# Fitting a nanobody to a putative Se/S carrier protein

How do you grip a surface where charged groups sit right beside greasy ones? That is the problem posed by this site on a putative Se/S carrier protein-like domain-containing protein from Peptococcaceae. Its charges need partners or water, while its hydrocarbon patches invite burial.

Here is the target: MVEQEFYVISFESTHYAIMTEKKLKEKFPVDMVPTPRCITASCGLSLKIHADLIQDVIRELKAANLDVKMFNLYVIKRTPQGDEARKIDWQ

And here is our starting nanobody: DVQLVESGGGLVQAGGSLRVSCAASGRTDSINAMGWFRQAPGKEREFVAAIYWSIRYTYYADSVKGRFTISRDSAKNTVYLQMNSLKPEDTAVYYCAARLRLRSAGEITEPDSYYWGQGTQVTVSS

The predicted pose of the binder on its target:
């Protein structure tokens, strides 16, 4: 693919962002990043997830029994006109 | 479709080492991860190790961490599991597994699917 896609998990609070990062870092190389400007979220922190890892990360989030209403999943596509976000309805 | 062929299983004494291999063929350019699972008699299949294709990341079950090393030969679409300091508890059929990368983000809600090999027996005697 000439264009890159990656996934972002946004949060409704900083507490959930930090808690989720701690859980996921036990198993995966995730990066806490500023929430991309192309999405709207209550918390300015998000987790960036490589596309190869997203299936495994989603499985871990479901197994951890965390409140799914506190997370939103987006795919970010880089385009010549800028980054575009699309919300993924995973629940 | 992806075909997986394991090899290298056998009988080894406790404390010994063994290397198993898994060769992938078919639609291998779409693989995003490969790994190993194992199943002992009367037990559920359990995760052992995984290696991701486009990032250099490996992941191990706690029970094998420090003793097993997963690696790949990118030119041959082959993964290896080097098993050191083997214990009788490591006795199992070892299955190779491969997962294809998603074609679109919409597939995230679908159940994960894996291609599986037929397995190779590893027996560790005390």
């Amino acid at each position: 693919m000439v264009e890159q896609e990656f996934y972002v998990i946004s949060f409704e609070s900083t507490h959930y962002a930090i808690m989720t990062e701690k859980k996921l870092k036990e198993k995966f190389p995730v990066d806490m990043v500023p929430t991309p400007r192309c999405i709207t979220a209550s918390c300015g922190l998000s987790l960036k997830i490589h596309a190869d890892l997203i299936q495994d990360v989603i499985r871990e989030l479901k197994a951890a029994n965390l409140d799914v209403k506190m997370f939103n999943l987006y795919v970010i596509k880089r385009t010549p006109q800028g980054d575009e976000a699309r919300k993924i309805d995973w629940q | 479709d992806v075909q997986l062929v394991e090899s290298g299983g056998g009988l080894v004494q406790a404390g010994g080492s063994l290397r198993v291999s898994c060769a992938a063929s078919g639609r291998t350019d779409s693989i995003n991860a490969m790994g190993w699972f194992r199943q002992a008699p009367g037990k559920e299949r359990e995760f052992v190790a995984a290696i991701y294709w486009s990032i250099r990341y490996t992941y191990y079950a706690d029970s094998v961490k420090g003793r097993f090393t997963i690696s790949r030969d990118s030119a041959k679409n082959t993964v290896y599991l080097q098993m050191n300091s083997l214990k009788p508890e490591d006795t199992a059929v070892y299955y190779c597994a491969a997962r294809l990368r998603l074609r679109s983000a919409g597939e995230i809600t679908e159940p994960d699917s894996y291609y599986w090999g037929q397995g190779t027996q590893v027996t560790v005697s005390s």

All the structures and binding changes we discuss are model predictions, not observations. Numbering runs sequentially along each chain, with no antibody scheme.

Initially, the binder's CDR2 loop lies across target K27 to P29 and H50 to D56. CDR3 covers target Q55 and R59 and reaches the hydrophobic patch around Y7. Each step mutates the current lead and is compared with it.

## N32G, S54Q and L102R

Introduced together, these mutations are a predicted setback for binding. Binder N32 in CDR1 and S54 in CDR2 contact target D52, while L102 in CDR3 rests on target Q55. The variant cannot be placed reliably, so the cause stays open. We keep the starting design.

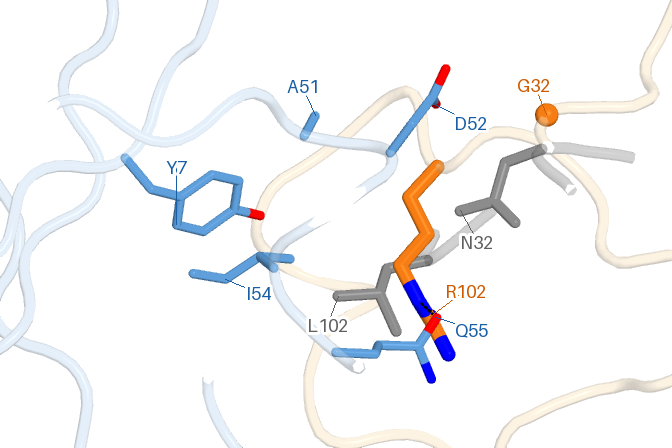
L102R and N32G near target Y7, A51, D52, I54 and Q55, with old side chains gray, new ones orange and target residues blue. These views use one predicted model apiece and draw its polar contacts as dashes; the discussion ignores those that don't recur across predictions.

## Y57Q and R101H

In the modelled complex, this variant binds less favorably than the current lead. Binder Y57 covers target K27, F28 and P29 and hydrogen-bonds to the K27 backbone, whereas R101 only grazes target D52. Losing the ring may matter, but we have no dependable structure to check. Neither mutation stays.

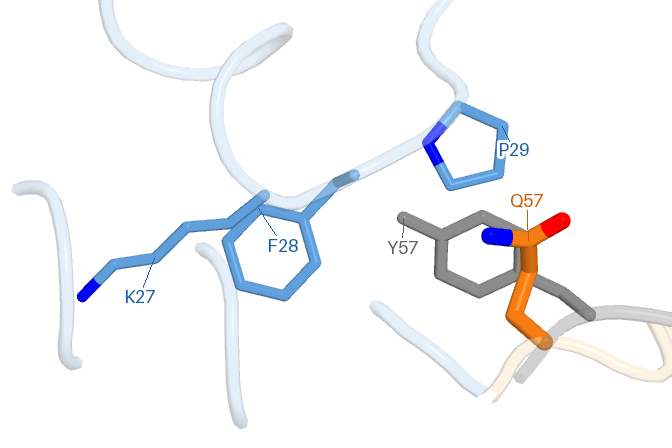
Y57Q beside target K27, F28 and P29.

## R99S and Y114L

For this CDR3 pair, the model expects binding to fall. Binder R99 forms a salt bridge with target D56 and hydrogen bonds to Q55 and the D52 backbone; Y114 is peripheral. Serine cannot supply that charge, a plausible cost, though the new arrangement is uncertain. We drop both.

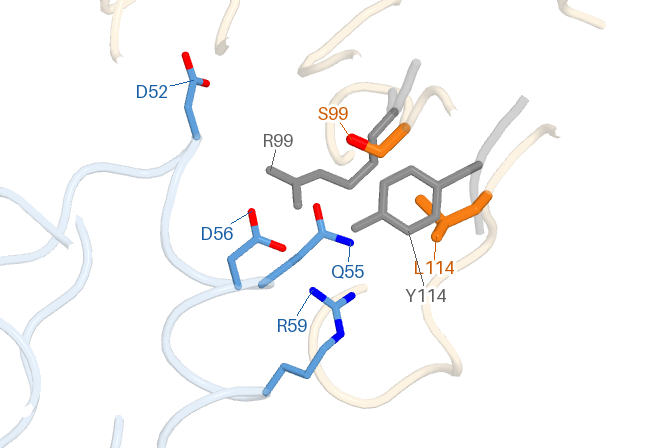
R99S and Y114L near target D52, Q55, D56 and R59.

## N32L, I108V and Y114I

The predicted consequence here is a loss. Binder I108 nestles against target Y7, I54 and L73, and valine offers less hydrocarbon to that patch. With N32 and Y114 also replaced and no trustworthy geometry, we cannot single it out. The lead stands.

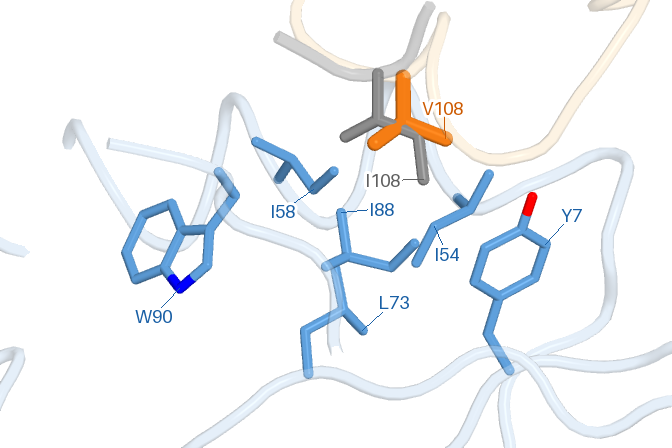
I108V among target Y7, I54, I58, L73, I88 and W90.

## S54R and Y57L

Brought into CDR2, these mutations are a predicted improvement. Binder R54 replaces serine's hydrogen bonds to target D52 with a salt bridge. L57 retains only the contact with target P29, but binder Y59 takes over bonding to the K27 backbone. The charge pairing plausibly outweighs the lost packing, some of it at binder Y52 and R99. This becomes the lead.

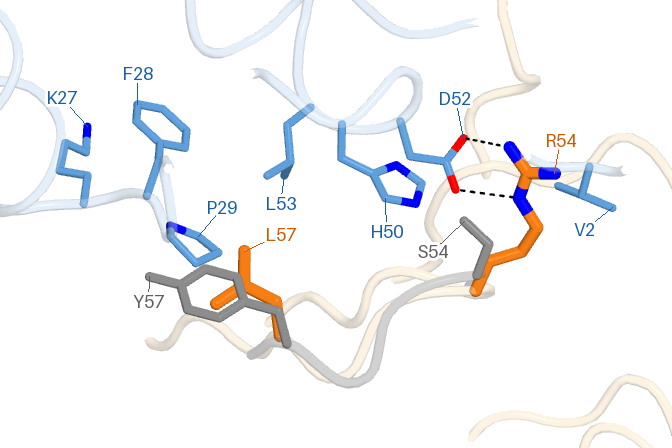
Y57L and S54R near target K27, F28, P29, H50, D52 and L53.

## L57H and Y59L

In the computed complex, this variant binds more favorably than the current lead. Notice the exchange of jobs. Binder H57 stays against target P29 and picks up the K27 backbone hydrogen bond, while L59 gives up that bond and lies against both K27 and F28. A polar ring beside an aliphatic neighbor seems to suit this edge. We carry both forward.

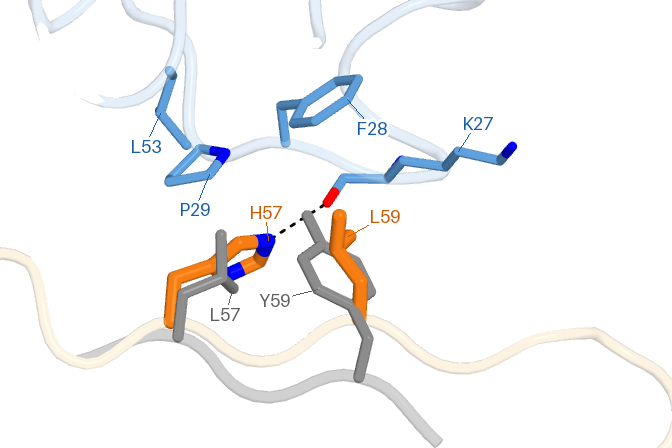
L57H and Y59L beside target K27, F28, P29 and L53.

## R54H, L59A and L102F

For this trio, the model expects binding to fall sharply. Histidine is mostly neutral, a poor substitute for binder R54 opposite target D52. Alanine has little reach toward target K27 and F28, and phenylalanine adds bulk by Q55. These remain guesses, since no convincing complex emerges. We keep none.

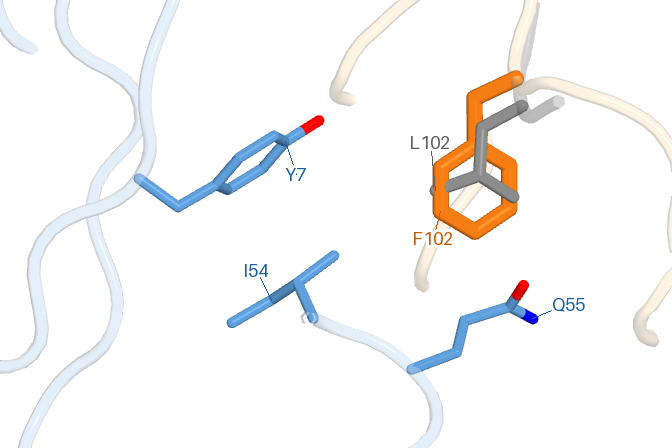
L102F near target Y7, I54 and Q55.

## R99T and L102Q

The computed effect on complex formation is a loss. Binder Q102 leans on target Q55 as leucine does, but T99 has no lasting contact, forfeiting the D56 salt bridge and the Q55 hydrogen bond. Together with R99S, this suggests that the long, positive side chain matters. The lead is unchanged.

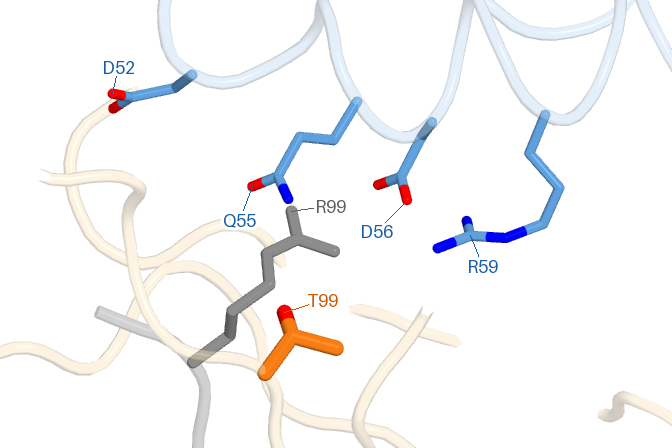
R99T near target D52, Q55, D56 and R59.

## L102I and D112F

Added to this binder, the pair is predicted to be about neutral. Binder I102 still touches target Q55. In CDR3, F112 trades aspartate's salt bridge with target R59 for packing across Q55, D56 and R59, while binder R99 lets go of Q55. Gains and losses apparently cancel, and we stay with the lead.

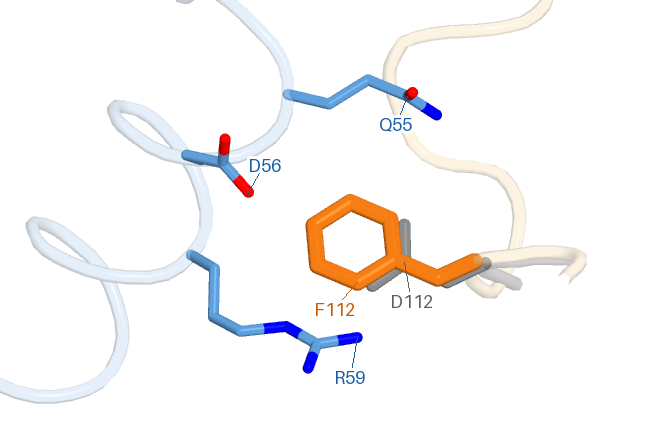
D112F against target Q55, D56 and R59.

## H57Y, L102Y and T109P

As modelled, this variant binds far less favorably than the current lead. Binder Y57 keeps the backbone bond and adds packing on target K27 and F28, and Y102 rests on Q55. But position 109, now proline, leaves target W90 for Q55, and binder I108 loses target Y7 and I54. Proline may be distorting CDR3. We discard the set.

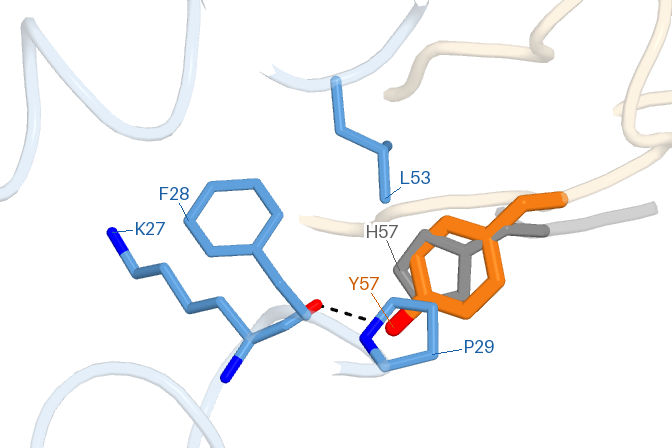
H57Y beside target K27, F28, P29 and L53.

## L102Y, E110N and D112I

For this combination, the model expects binding to rise. Binder Y102 now packs against target Y7, A51, I54 and Q55, hydrogen-bonding to Y7 and the A51 backbone. I112 swaps the salt bridge for packing on target Q55 and R59, and position 110 still has no stable partner.

The same tyrosine reached only Q55 in the previous step, so its fit seems to depend on the surrounding loop. All three mutations enter the lead.

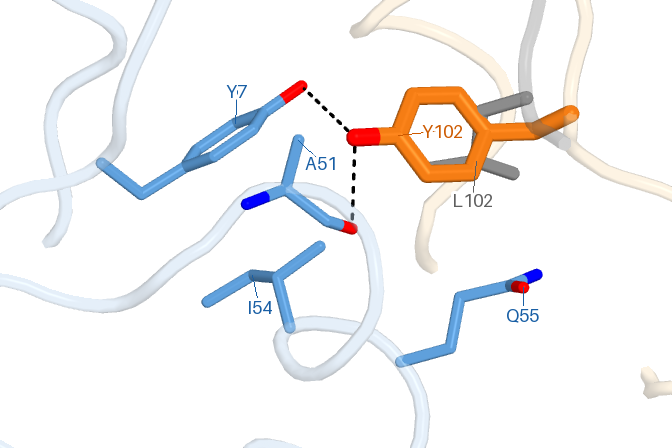
L102Y among target Y7, A51, I54 and Q55.

## L59Y and I112D

The predicted result is a large loss. Both mutations restore starting residues, replacing the binder's aliphatic contacts with target K27 and F28, and with Q55 and R59. The complex is too uncertain to explain why, but residues that served earlier need not suit a changed interface. We retain L59 and I112.

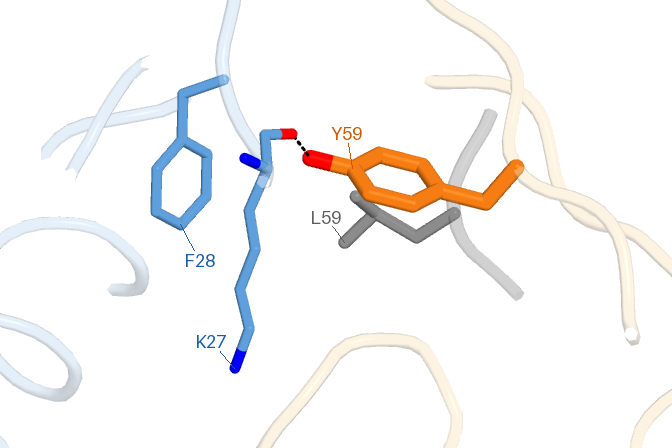
L59Y beside target K27 and F28.

## R56G, R101M and Y114W

Introduced together, these are a predicted improvement. Binder M101 settles against target A51 and D52, where arginine only brushed D52. Position 56 in CDR2 has no persistent contact before or after, and W114 loses tyrosine's hydrogen bond to target R59. Methionine's flexible, nonpolar chain is the visible gain, though we cannot isolate its share. This is the new lead.

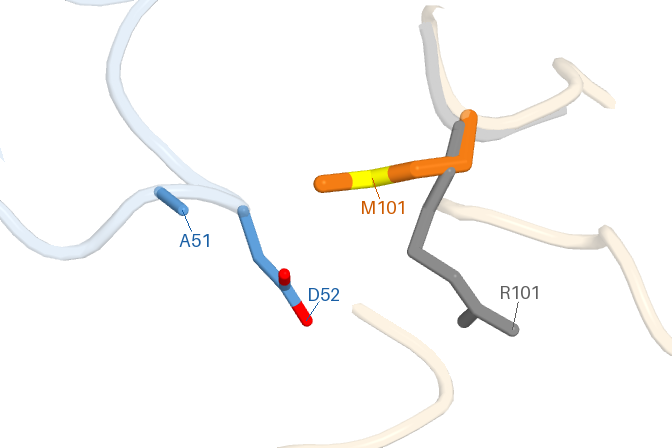
R101M beside target A51 and D52.

## Y52F, N110Y and I112V

In the predicted complex, this variant binds much less favorably than the current lead. Binder F52 still lies on target L53 and D56 but lacks the hydroxyl that bonds to D56. V112 shifts from target R59 to Q55, and position 110 remains marginal. Binder M101 also loses its packing, and Y102 its bond to target Y7, so the damage looks distributed. We reject all three.

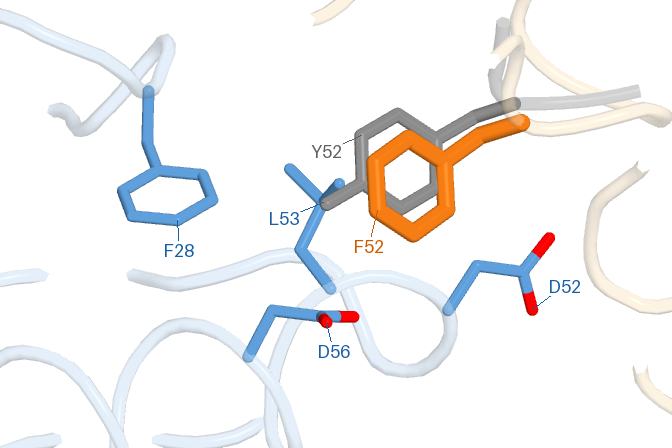
Y52F near target F28, D52, L53 and D56.

## H57Y, A105T and I112D

Here the model expects binding to drop steeply. Binder A105 in CDR3 fits against target Y7 and V75; the larger threonine leaves them and just skims R86. D112 loses the packing on target R59 without recovering a salt bridge. Y57 again spreads onto target F28, while binder L59 loses that contact, hinting at competition. The lead stays.

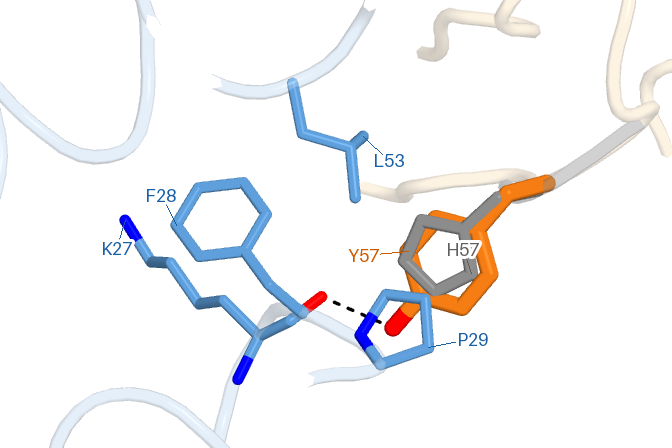
H57Y next to target K27, F28, P29 and L53.

## N32S and I55N

The computed consequence is a large loss. Binder N32 hydrogen-bonds to the target D52 backbone, which the shorter serine no longer reaches. Binder I55 in CDR2 covers target H50 and L53, whereas asparagine hardly engages the surface, probably being too polar for that spot. Neither is kept.

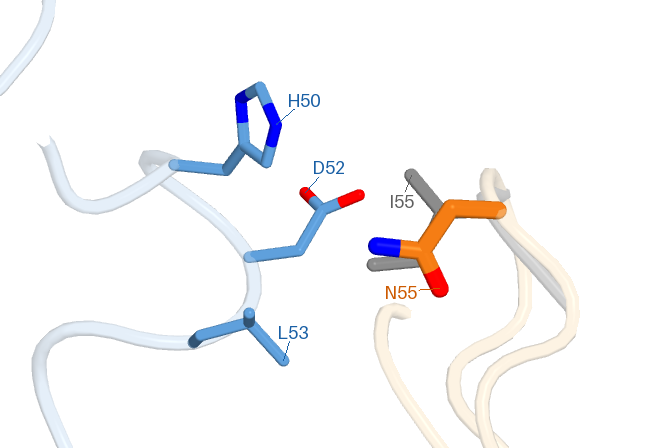
I55N near target H50, D52 and L53.

## Y52K, Y102F and A105S

Placed in this binder, these mutations are a major predicted setback. They remove the ring on target L53 and D56, delete the hydroxyl that bonds to target Y7 and A51, and put a polar group by V75. Any could hurt, and no reliable structure tells us which. We keep the lead.

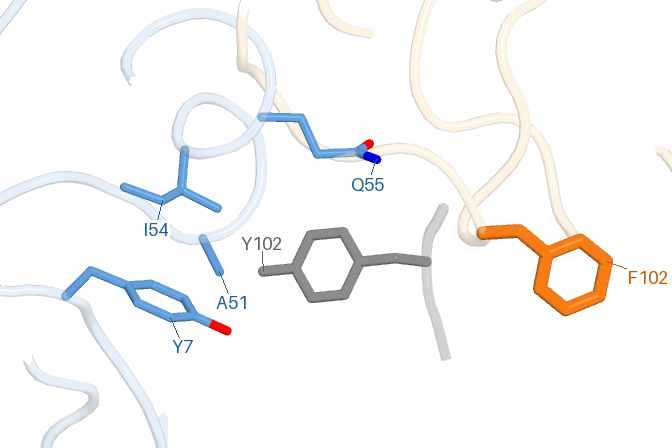
Y102F, laid onto the earlier design's pose, among target Y7, A51, I54 and Q55.

## Y52N and A105V

As computed, this variant binds far less favorably than the current lead. Asparagine cannot match binder Y52's coverage of target L53 and D56, and valine may crowd target Y7 and V75. Again the placement is uncertain, so these are inferences. Both are dropped.

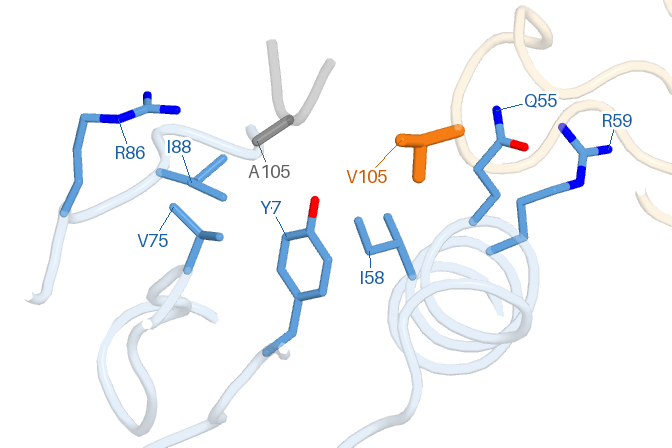
A105V, laid onto the earlier design's pose, near target Y7, Q55, I58, R59, V75, R86 and I88.

## N32K and I112M

For this pair, the model expects a steep fall in binding. Binder K32 hydrogen-bonds to target Q55 instead of the D52 backbone, and M112 moves from target R59 to Q55. Binder M101 and Y102 both lose target A51, and L59 loses F28, suggesting a wider disturbance. We adopt neither.

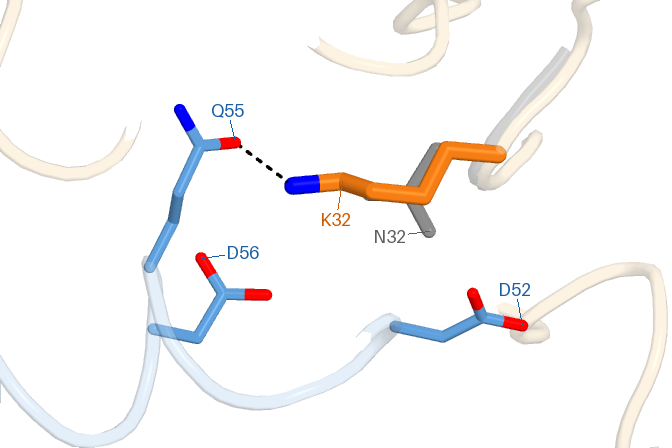
N32K near target D52, Q55 and D56.

## What this target wants

The best design is the lead formed by R56G, R101M and Y114W, predicted with a confident interface and far better binding than the start. It also carries S54R, Y57H, Y59L, L102Y, E110N and D112I.

Here is its sequence: DVQLVESGGGLVQAGGSLRVSCAASGRTDSINAMGWFRQAPGKEREFVAAIYWRIGHTLYADSVKGRFTISRDSAKNTVYLQMNSLKPEDTAVYYCAARLMYRSAGEITNPISWYWGQGTQVTVSS

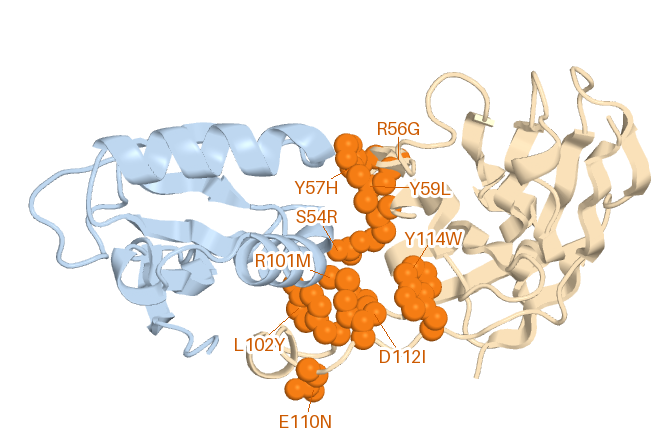
The final complex, with the target pale blue, the binder pale orange and side chains that differ from the start as orange spheres.

Because mutations always come in groups, the lessons for individual positions are inferences. At the target's acidic helix, the predictions favor binder R54 opposite D52 and R99 opposite D56, supported by hydrogen bonds from binder N32 and Y52. Along CDR2, they favor hydrophobic I55 on target H50 and L53, polar H57 at the K27 backbone, and aliphatic L59 on K27 and F28.

In CDR3, they favor M101 over target A51 and Y102 both packing and hydrogen-bonding beside target Y7. Small A105 and bulky, nonpolar I108 cover the hydrophobic patch, T109 rests on target W90, and I112 lies along target R59.

They argue against shortening binder R99, stripping the hydroxyls from Y52 or Y102, enlarging A105, making position 55 polar or putting proline at 109. And they caution against assuming that every charge needs its opposite: returning aspartate to position 112 twice accompanies a large predicted loss.